Q: The target is a lipocalin-like domain-containing protein from Lachnospira eligens: MSEIASNNQKSLNDILIGTWITTSGTADSTARIYKFYESGIMDSYIGSLKDEPLTGSYELDNDKIYMSYFERSNPKENDKTPFTVVSYDENEIIVTAMGKTITWKRYE

The starting binder is a nanobody: QVQLQESGGGLVQAGGSLRLSCAASGYTISTRSMGWYRQAPGKEREFVAAIFRYGKTIYADSVKGRFTISRDNAKNTVYLQMNSLKPEDTAVYYCAAYENDFFEFPYWGQGTQVTVSS

This is the structural model for those sequences.
């Protein structure tokens, strides 16, 4: 649910930058961690920040986050299951994908 | 429907090797990223290894250099070769199949027990 986001709050583009950990929507106990860089690069960690990341790129188009590993790929053309942003603030992003709702919490 | 069947677990001495198999039915593994996880008693399930549908592999730091994930698309099967096993590798090992390349929304197998004695 989008608040009064245009009322001096950071844009989704600015808020997305940083590190996010999933906290819901999965049956496993292993965290998923996404790190989005201002450059359009992203790192994804399956287990922990101590593990080697999967690196790729992302593109935010309106409320959709497109991602593609192997950074030479165009995210919008290659990601057929983008995350749709439902609501966001500086510490929490709620997305949907493949019929599921997932909560991302900001992770230092 | 997607079904994953692990096999190859058992009891092995420290320093030994095992090869786990995960046979898939209800989809083709060549179109999916696959992974292995493990869960020791009283601990949370943890990531072990993954193989991207394009062939790239990644490993948890604790198993890198000792474990190898691979697959045989003709047999629709993914493998985990475990060498230089240690008592701390004792766990139930689970195969996972993912609907996307971001390792989200896994389908889990039923697990296979690996016990490493000292």
């Amino acid at each position: 649910m989008s608040e009064i986001a245009s009322n001096n709050q950071k844009s989704l583009n600015d808020i997305l930058i940083g590190t996010w950990i999933t906290t819901s929507g999965t049956a496993d106990s292993t965290a998923r961690i996404y790190k989005f860089y201002e450059s359009g690069i992203m790192d994804s960690y399956i287990g922990s920040l101590k593990d080697e990341p999967l690196t790729g790129s992302y593109e935010l188009d309106n409320d959709k986050i497109y991602m593609s590993y192997f950074e030479r790929s165009n995210p919008k053309e290659n990601d057929k299951t983008p995350f749709t942003v439902v609501s966001y603030d500086e510490n929490e992003i709620i997305v949907t994908a493949m019929g599921k709702t997932i909560t991302w919490k900001r992770y230092e | 429907q997607v079904q994953l069947q692990e096999s190859g677990g058992g009891l092995v001495q420290a320093g030994g090797s095992l090869r786990l198999s995960c046979a898939a039915s209800g989809y083709t593994i060549s179109t999916r990223s696959m992974g292995w996880y493990r869960q020791a008693p009283g601990k949370e399930r943890e990531f072990v290894a993954a193989i991207f549908r394009y062939g790239k592999t990644i490993y948890a730091d604790s198993v890198k250099g000792r474990f190898t994930i691979s697959r045989d698309n003709a047999k629709n099967t993914v493998y985990l070769q475990m060498n230089s096993l240690k008592p701390e590798d004792t766990a139930v090992y689970y195969c996972a199949a993912y609907e996307n390349d971001f390792f989200e929304f896994p389908y889990w197998g039923q697990g296979t027990q690996v016990t490493v004695s000292s």

How does it sit?

A: The structures and binding effects here are all predictions and may be mistaken. Numbering runs sequentially along each chain, without an antibody scheme. CDR3 lies against target strand residues including Tyr34, Tyr69 and Phe83, CDR2 covers target Leu54, and the framework reaches the neighboring loops. This is our first template.

Q: So if I introduce Phe52Leu, does predicted binding go down?

A: No, it goes up. This CDR2 residue keeps target Leu54 and Tyr69 while letting go of Phe70. A smaller aliphatic group may fit that hydrophobic patch better than a ring. This design becomes the template.

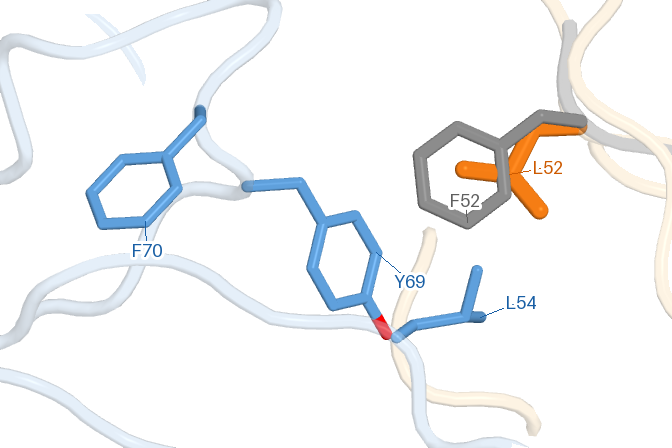
Phe52Leu, with the old side chain gray, the new one orange, and target Leu54, Tyr69 and Phe70 blue. The close-ups each come from a single predicted structure, whose polar contacts are dashed; some don't hold up in repeat predictions, and the text doesn't count them.

Q: Is modelled binding gained or reduced with Tyr98Asp?

A: Reduced. The CDR3 tyrosine only grazes target Arg32, and aspartate finds no steady partner. Contacts rearrange elsewhere, with binder Leu52 losing target Tyr69, so the cost may be indirect.

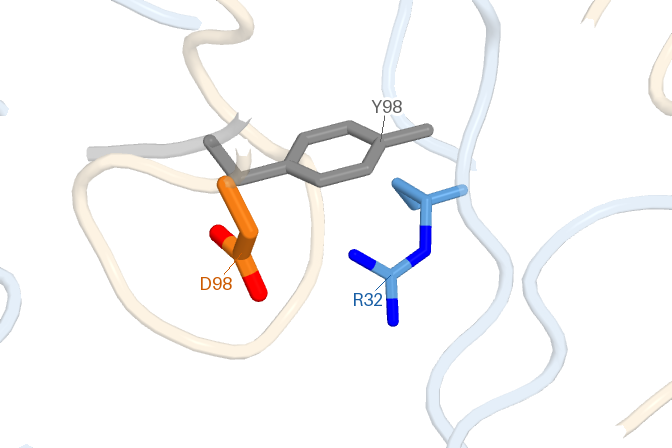
Tyr98Asp beside target Arg32.

Q: Is the Ser33Leu plus Ile58Ala variant predicted to bind more strongly?

A: Yes, it appears to. In CDR1, leucine reaches target Ile46, where serine had no stable contact. In CDR2, alanine keeps target Leu54 but releases Pro53. The binder shifts, and its Tyr37 and Asn100 gain hydrogen bonds to target Thr30 and Thr81. This design cannot separate the two mutations, and both enter the template.

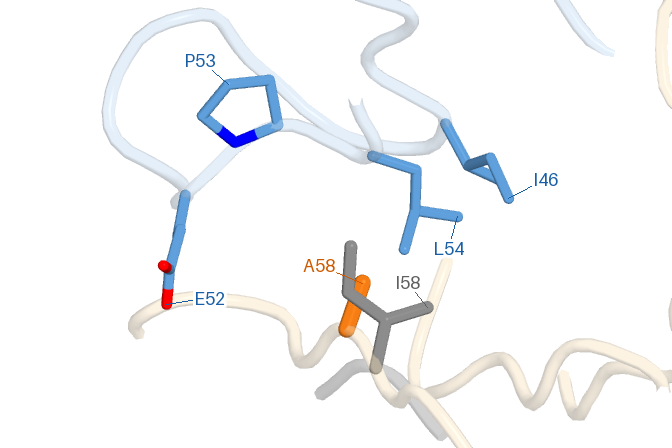
Ile58Ala among target Ile46, Glu52, Pro53 and Leu54.

Q: If I introduce Lys56Arg, does expected binding go down?

A: No, it holds about steady. The CDR2 lysine skims target Leu54 and Glu71. Arginine rests on both, forms a salt bridge with Glu71 and hydrogen-bonds to the target Thr55 backbone. Those additions bring no clear benefit, so the template keeps lysine.

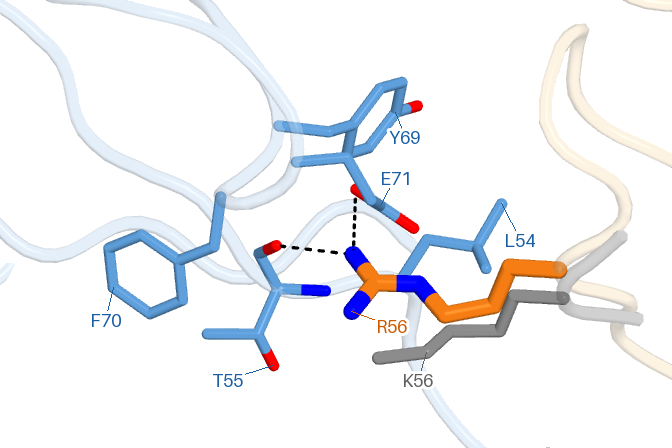
Lys56Arg near target Leu54, Thr55 and Glu71.

Q: Is predicted binding gained or reduced with Phe102Tyr?

A: Reduced. This CDR3 phenylalanine nestles among target Tyr34, Met42, Met67, Ser68, Tyr69 and Phe83. Tyrosine loses Phe83 and Tyr34, including the hydrogen bond from its own backbone to Tyr34. The largely hydrophobic pocket probably accommodates a hydroxyl poorly.

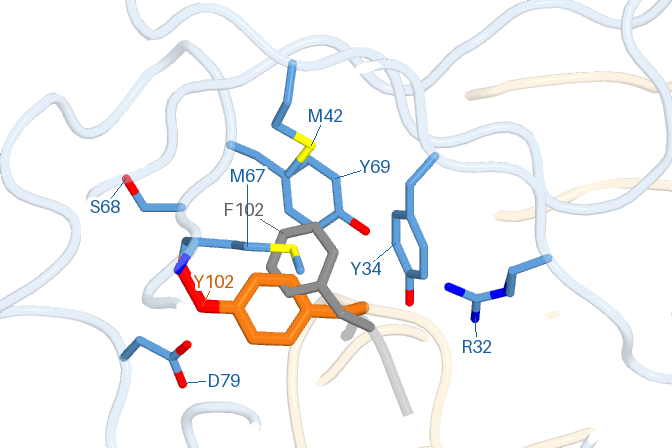
Phe102Tyr with target Tyr34, Met42, Met67 and Tyr69.

Q: Is the Leu33Ser plus Leu52Ile design predicted to bind more strongly?

A: No, it appears comparable. Serine gives up target Ile46, while isoleucine covers target Leu54 and Tyr69 as leucine does. Either binder Leu33 contributes little or the mutations offset each other. The template stays.

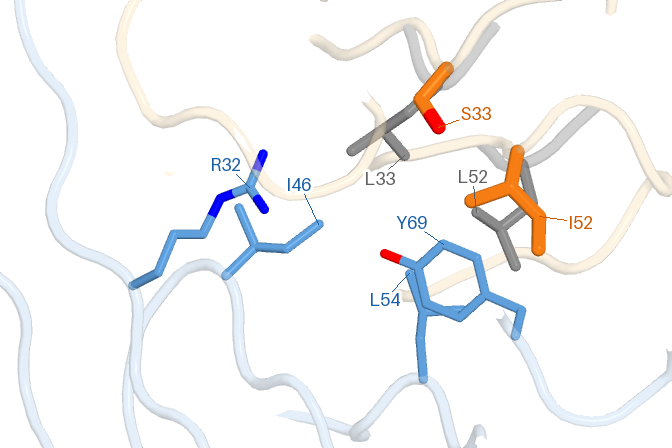
Leu33Ser and Leu52Ile near target Ile46, Leu54 and Tyr69.

Q: So if I introduce Asp101Gly, does computed binding go down?

A: Yes, it drops sharply. The CDR3 aspartate leans on target Tyr69, and its backbone hydrogen-bonds to target Arg32. Glycine loses that bond and hardly reaches Tyr69, and the binder moves. Its flexibility may unsettle the loop.

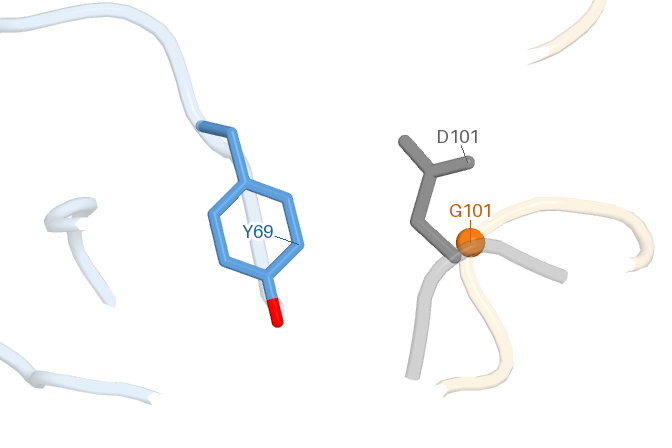
Asp101Gly beside target Tyr69.

Q: Is binding expected to be gained or reduced with Phe102Pro?

A: Greatly reduced, and no reliable bound arrangement emerges. Proline removes the aromatic ring that fills the pocket, lacks a backbone NH and constrains the loop. Any of these could contribute.

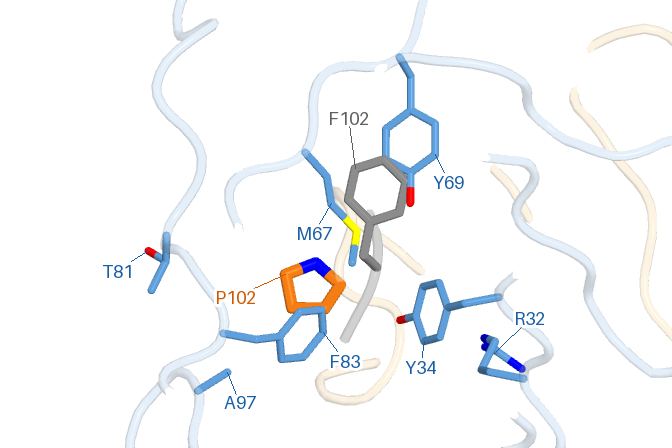
Phe102Pro with target Tyr34, Met67, Tyr69 and Phe83.

Q: Is Phe102Pro together with Phe103Val predicted to bind more strongly than the template?

A: No, it appears to bind far more weakly, again with no dependable placement. In the template, Phe103 of CDR3 touches target Ala97, Met98, Lys100 and Ile102. Proline alone is already very damaging, so this says little about valine.

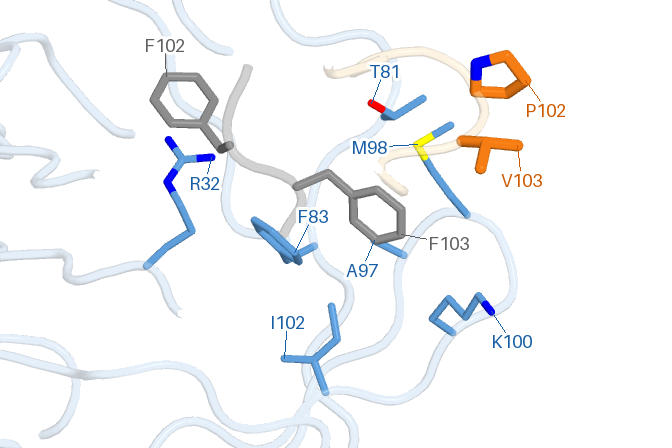
Phe102Pro and Phe103Val laid onto the template's pose, near target Phe83, Ala97 and Met98.

Q: If I introduce Leu52Tyr, does modelled binding go down?

A: Yes, it drops. Tyrosine keeps target Leu54 and Tyr69 and adds Ile46, but binder Phe102 loses target Phe83, and binder Tyr37 its hydrogen bond. As with phenylalanine, a ring here seems to fit less well than leucine.

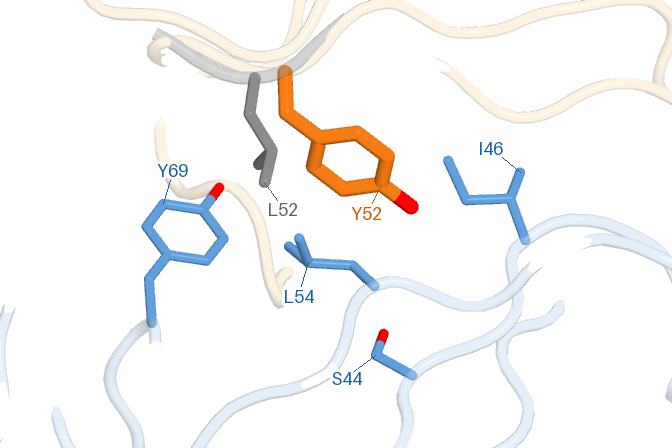
Leu52Tyr among target Ser44, Ile46, Leu54 and Tyr69.

Q: Is predicted binding gained or reduced with Glu104Asp?

A: Reduced. The CDR3 glutamate hydrogen-bonds to target Thr22 and Ser24 and pairs backbones with Thr30. The shorter aspartate instead forms a salt bridge with target Arg32 and touches Phe83 as the binder shifts. The charge is the same, so reach probably matters.

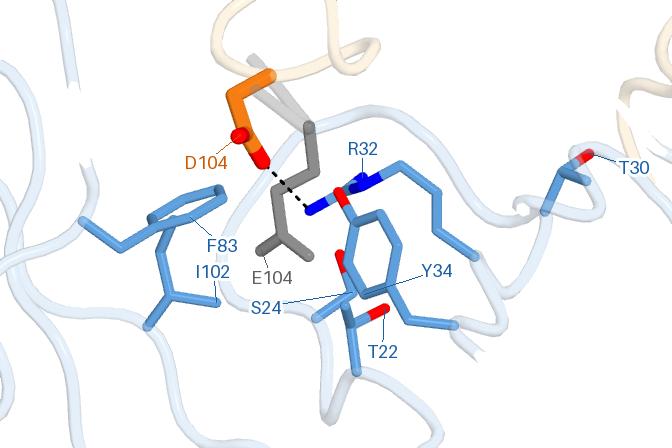
Glu104Asp with target Thr22, Ser24, Thr30, Arg32 and Phe83.

Q: Is the Tyr59Trp variant predicted to bind more strongly?

A: No, it appears to bind more weakly. Either residue at this CDR2 position only brushes target Asp51, so local contacts don't explain it. The binder does move, and its Leu33 leaves target Ile46.

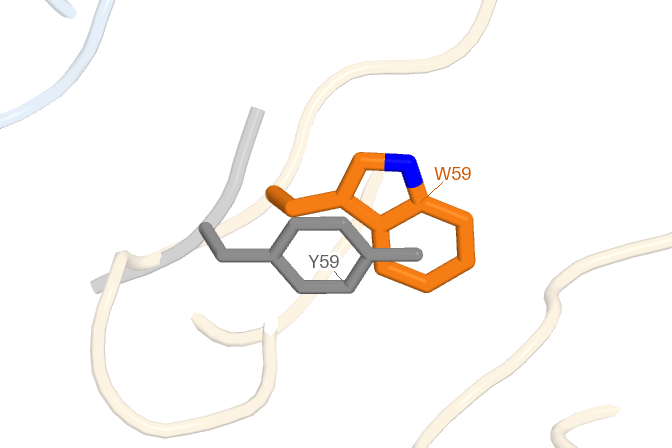
Tyr59Trp, with no target residue close enough to draw.

Q: So if I introduce Leu33Trp, does expected binding go down?

A: Yes, steeply. Tryptophan still meets target Ile46, but binder Tyr37 and Glu104 lose hydrogen bonds to target Thr30 and Ser24. Since designs with serine or leucine fare well, bulk is the likely problem.

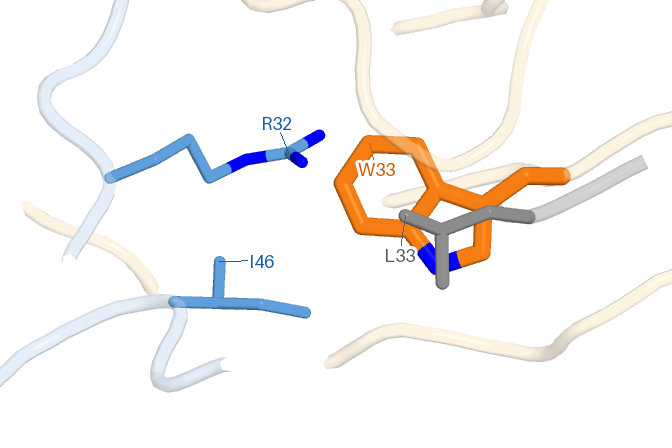
Leu33Trp beside target Arg32 and Ile46.

Q: Is computed binding gained or reduced with Ala50Trp?

A: Much reduced. The CDR2 alanine scarcely reaches target Ile46, whereas tryptophan presses on Ser44, Ile46 and Leu54. The binder shifts, and its Leu33, Tyr37 and Phe47 lose contacts, suggesting that the large ring acts as a wedge.

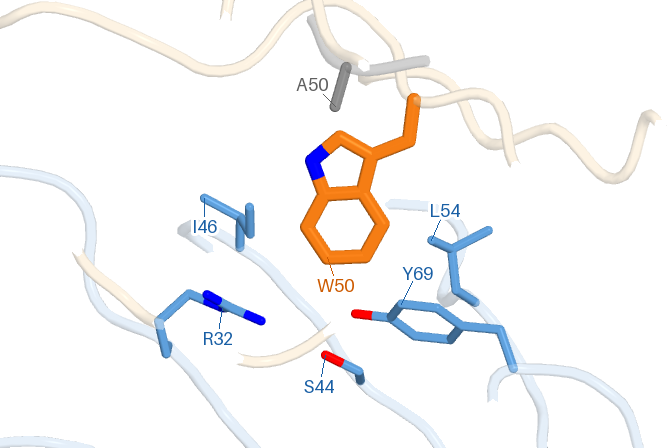
Ala50Trp near target Ser44, Ile46 and Leu54.

Q: Is the Phe103Ile variant predicted to bind more strongly?

A: Yes, it appears stronger. Isoleucine keeps target Ala97 and Met98 and gains Phe83, giving up Lys100, Ile102 and a backbone hydrogen bond to Arg32. Binder Asn100 also settles against target Met98. The compact, branched side chain may suit this hydrophobic surface better, and it joins the template.

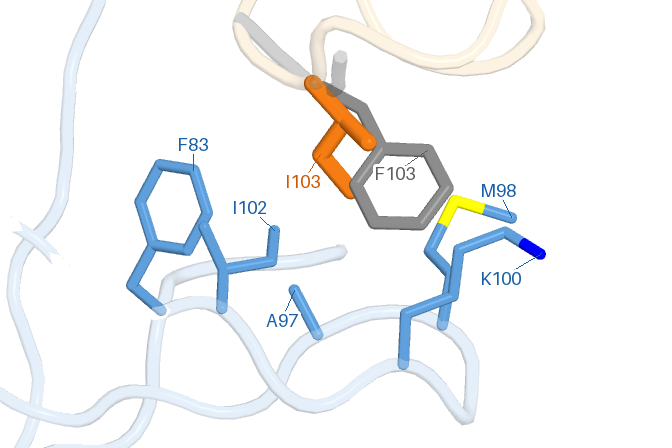
Phe103Ile among target Phe83, Ala97, Met98, Lys100 and Ile102.

Q: If I introduce Ala58Ile, does predicted binding go down?

A: Yes, by a lot. Isoleucine adds target Ile46 to alanine's Glu52 and Leu54, but binder Phe47 and Lys64 lose their packing against target Asp51 and Glu52. The extra bulk may hold that loop away. This reversal suggests that alanine helped in the earlier paired mutation.

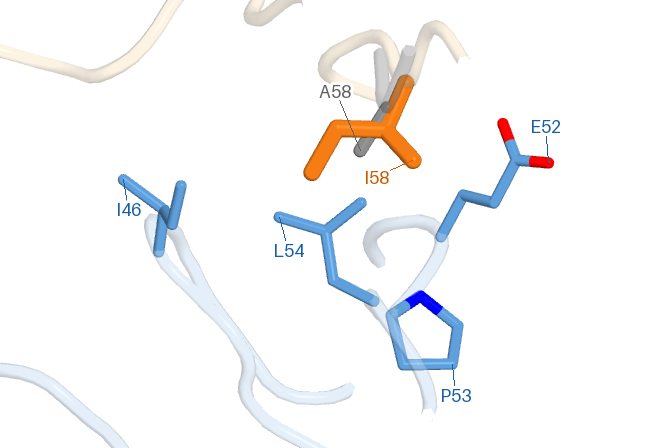
Ala58Ile with target Ile46, Glu52, Pro53 and Leu54.

Q: Is modelled binding gained or reduced with Leu52Arg plus Phe102Tyr?

A: Heavily reduced. Arginine keeps target Leu54 and hydrogen-bonds to the Pro53 backbone, but loses Tyr69 and Glu71. Tyrosine adds hydrogen bonds to the backbone of target Ser68 and Tyr69, but loses Phe83. Polar bonds seem a poor trade for hydrophobic packing here. Phe102Tyr alone hurt an earlier template, but arginine's share is uncertain.

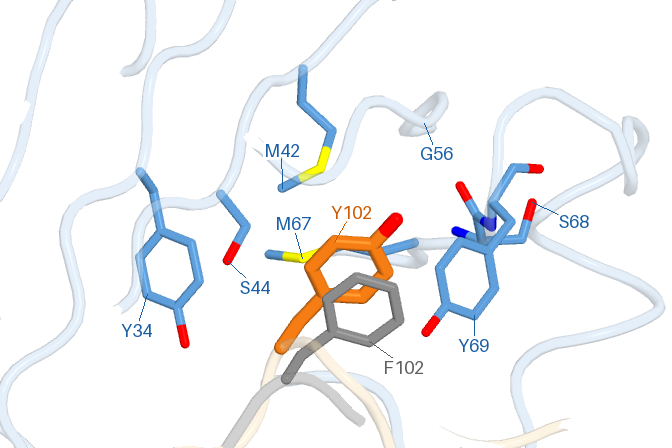
Phe102Tyr near target Tyr34, Met42, Met67, Ser68 and Tyr69.

Q: Which design comes out best overall?

A: The one carrying Ser33Leu, Phe52Leu, Ile58Ala and Phe103Ile: QVQLQESGGGLVQAGGSLRLSCAASGYTISTRLMGWYRQAPGKEREFVAAILRYGKTAYADSVKGRFTISRDNAKNTVYLQMNSLKPEDTAVYYCAAYENDFIEFPYWGQGTQVTVSS

It is predicted to bind far better than the start, with a confidently modelled interface.

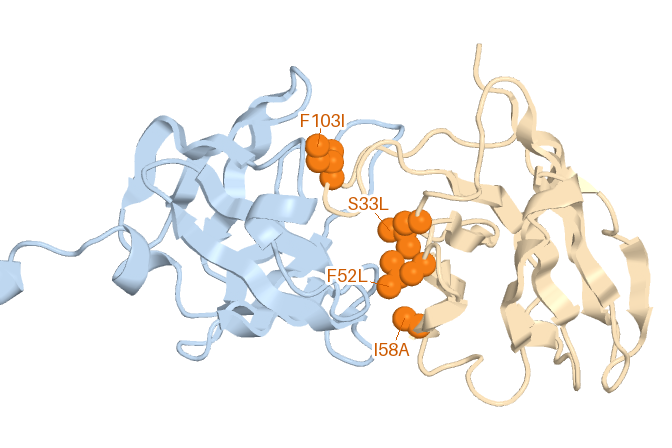
The whole final complex, with the target pale blue, the binder pale orange and the side chains that differ from the start as orange spheres.

Q: What does this target want from a binder?

A: The predictions favor a CDR3 anchored by Phe102 in the pocket around target Tyr34, Met67 and Phe83, with a compact hydrophobic Ile103 beside it. On either side, they prefer Asp101 to glycine, and Glu104, long enough to reach target Thr22, to aspartate.

Facing target Ile46 and Leu54, they favor modest side chains: an aliphatic residue at binder position 52, alanine at 50 and 58, and leucine at 33, though serine may serve. Binder Tyr59 and Tyr98 are best kept, while framework Tyr37, Phe47, Asp61 and Lys64 hold the target's loops.

They disfavor extra bulk at binder positions 33, 50 and 58, rings at 52, and tyrosine or proline at 102. Several designs add contacts at the mutated residue yet are predicted to bind more weakly, so judge each mutation by what happens across the whole interface.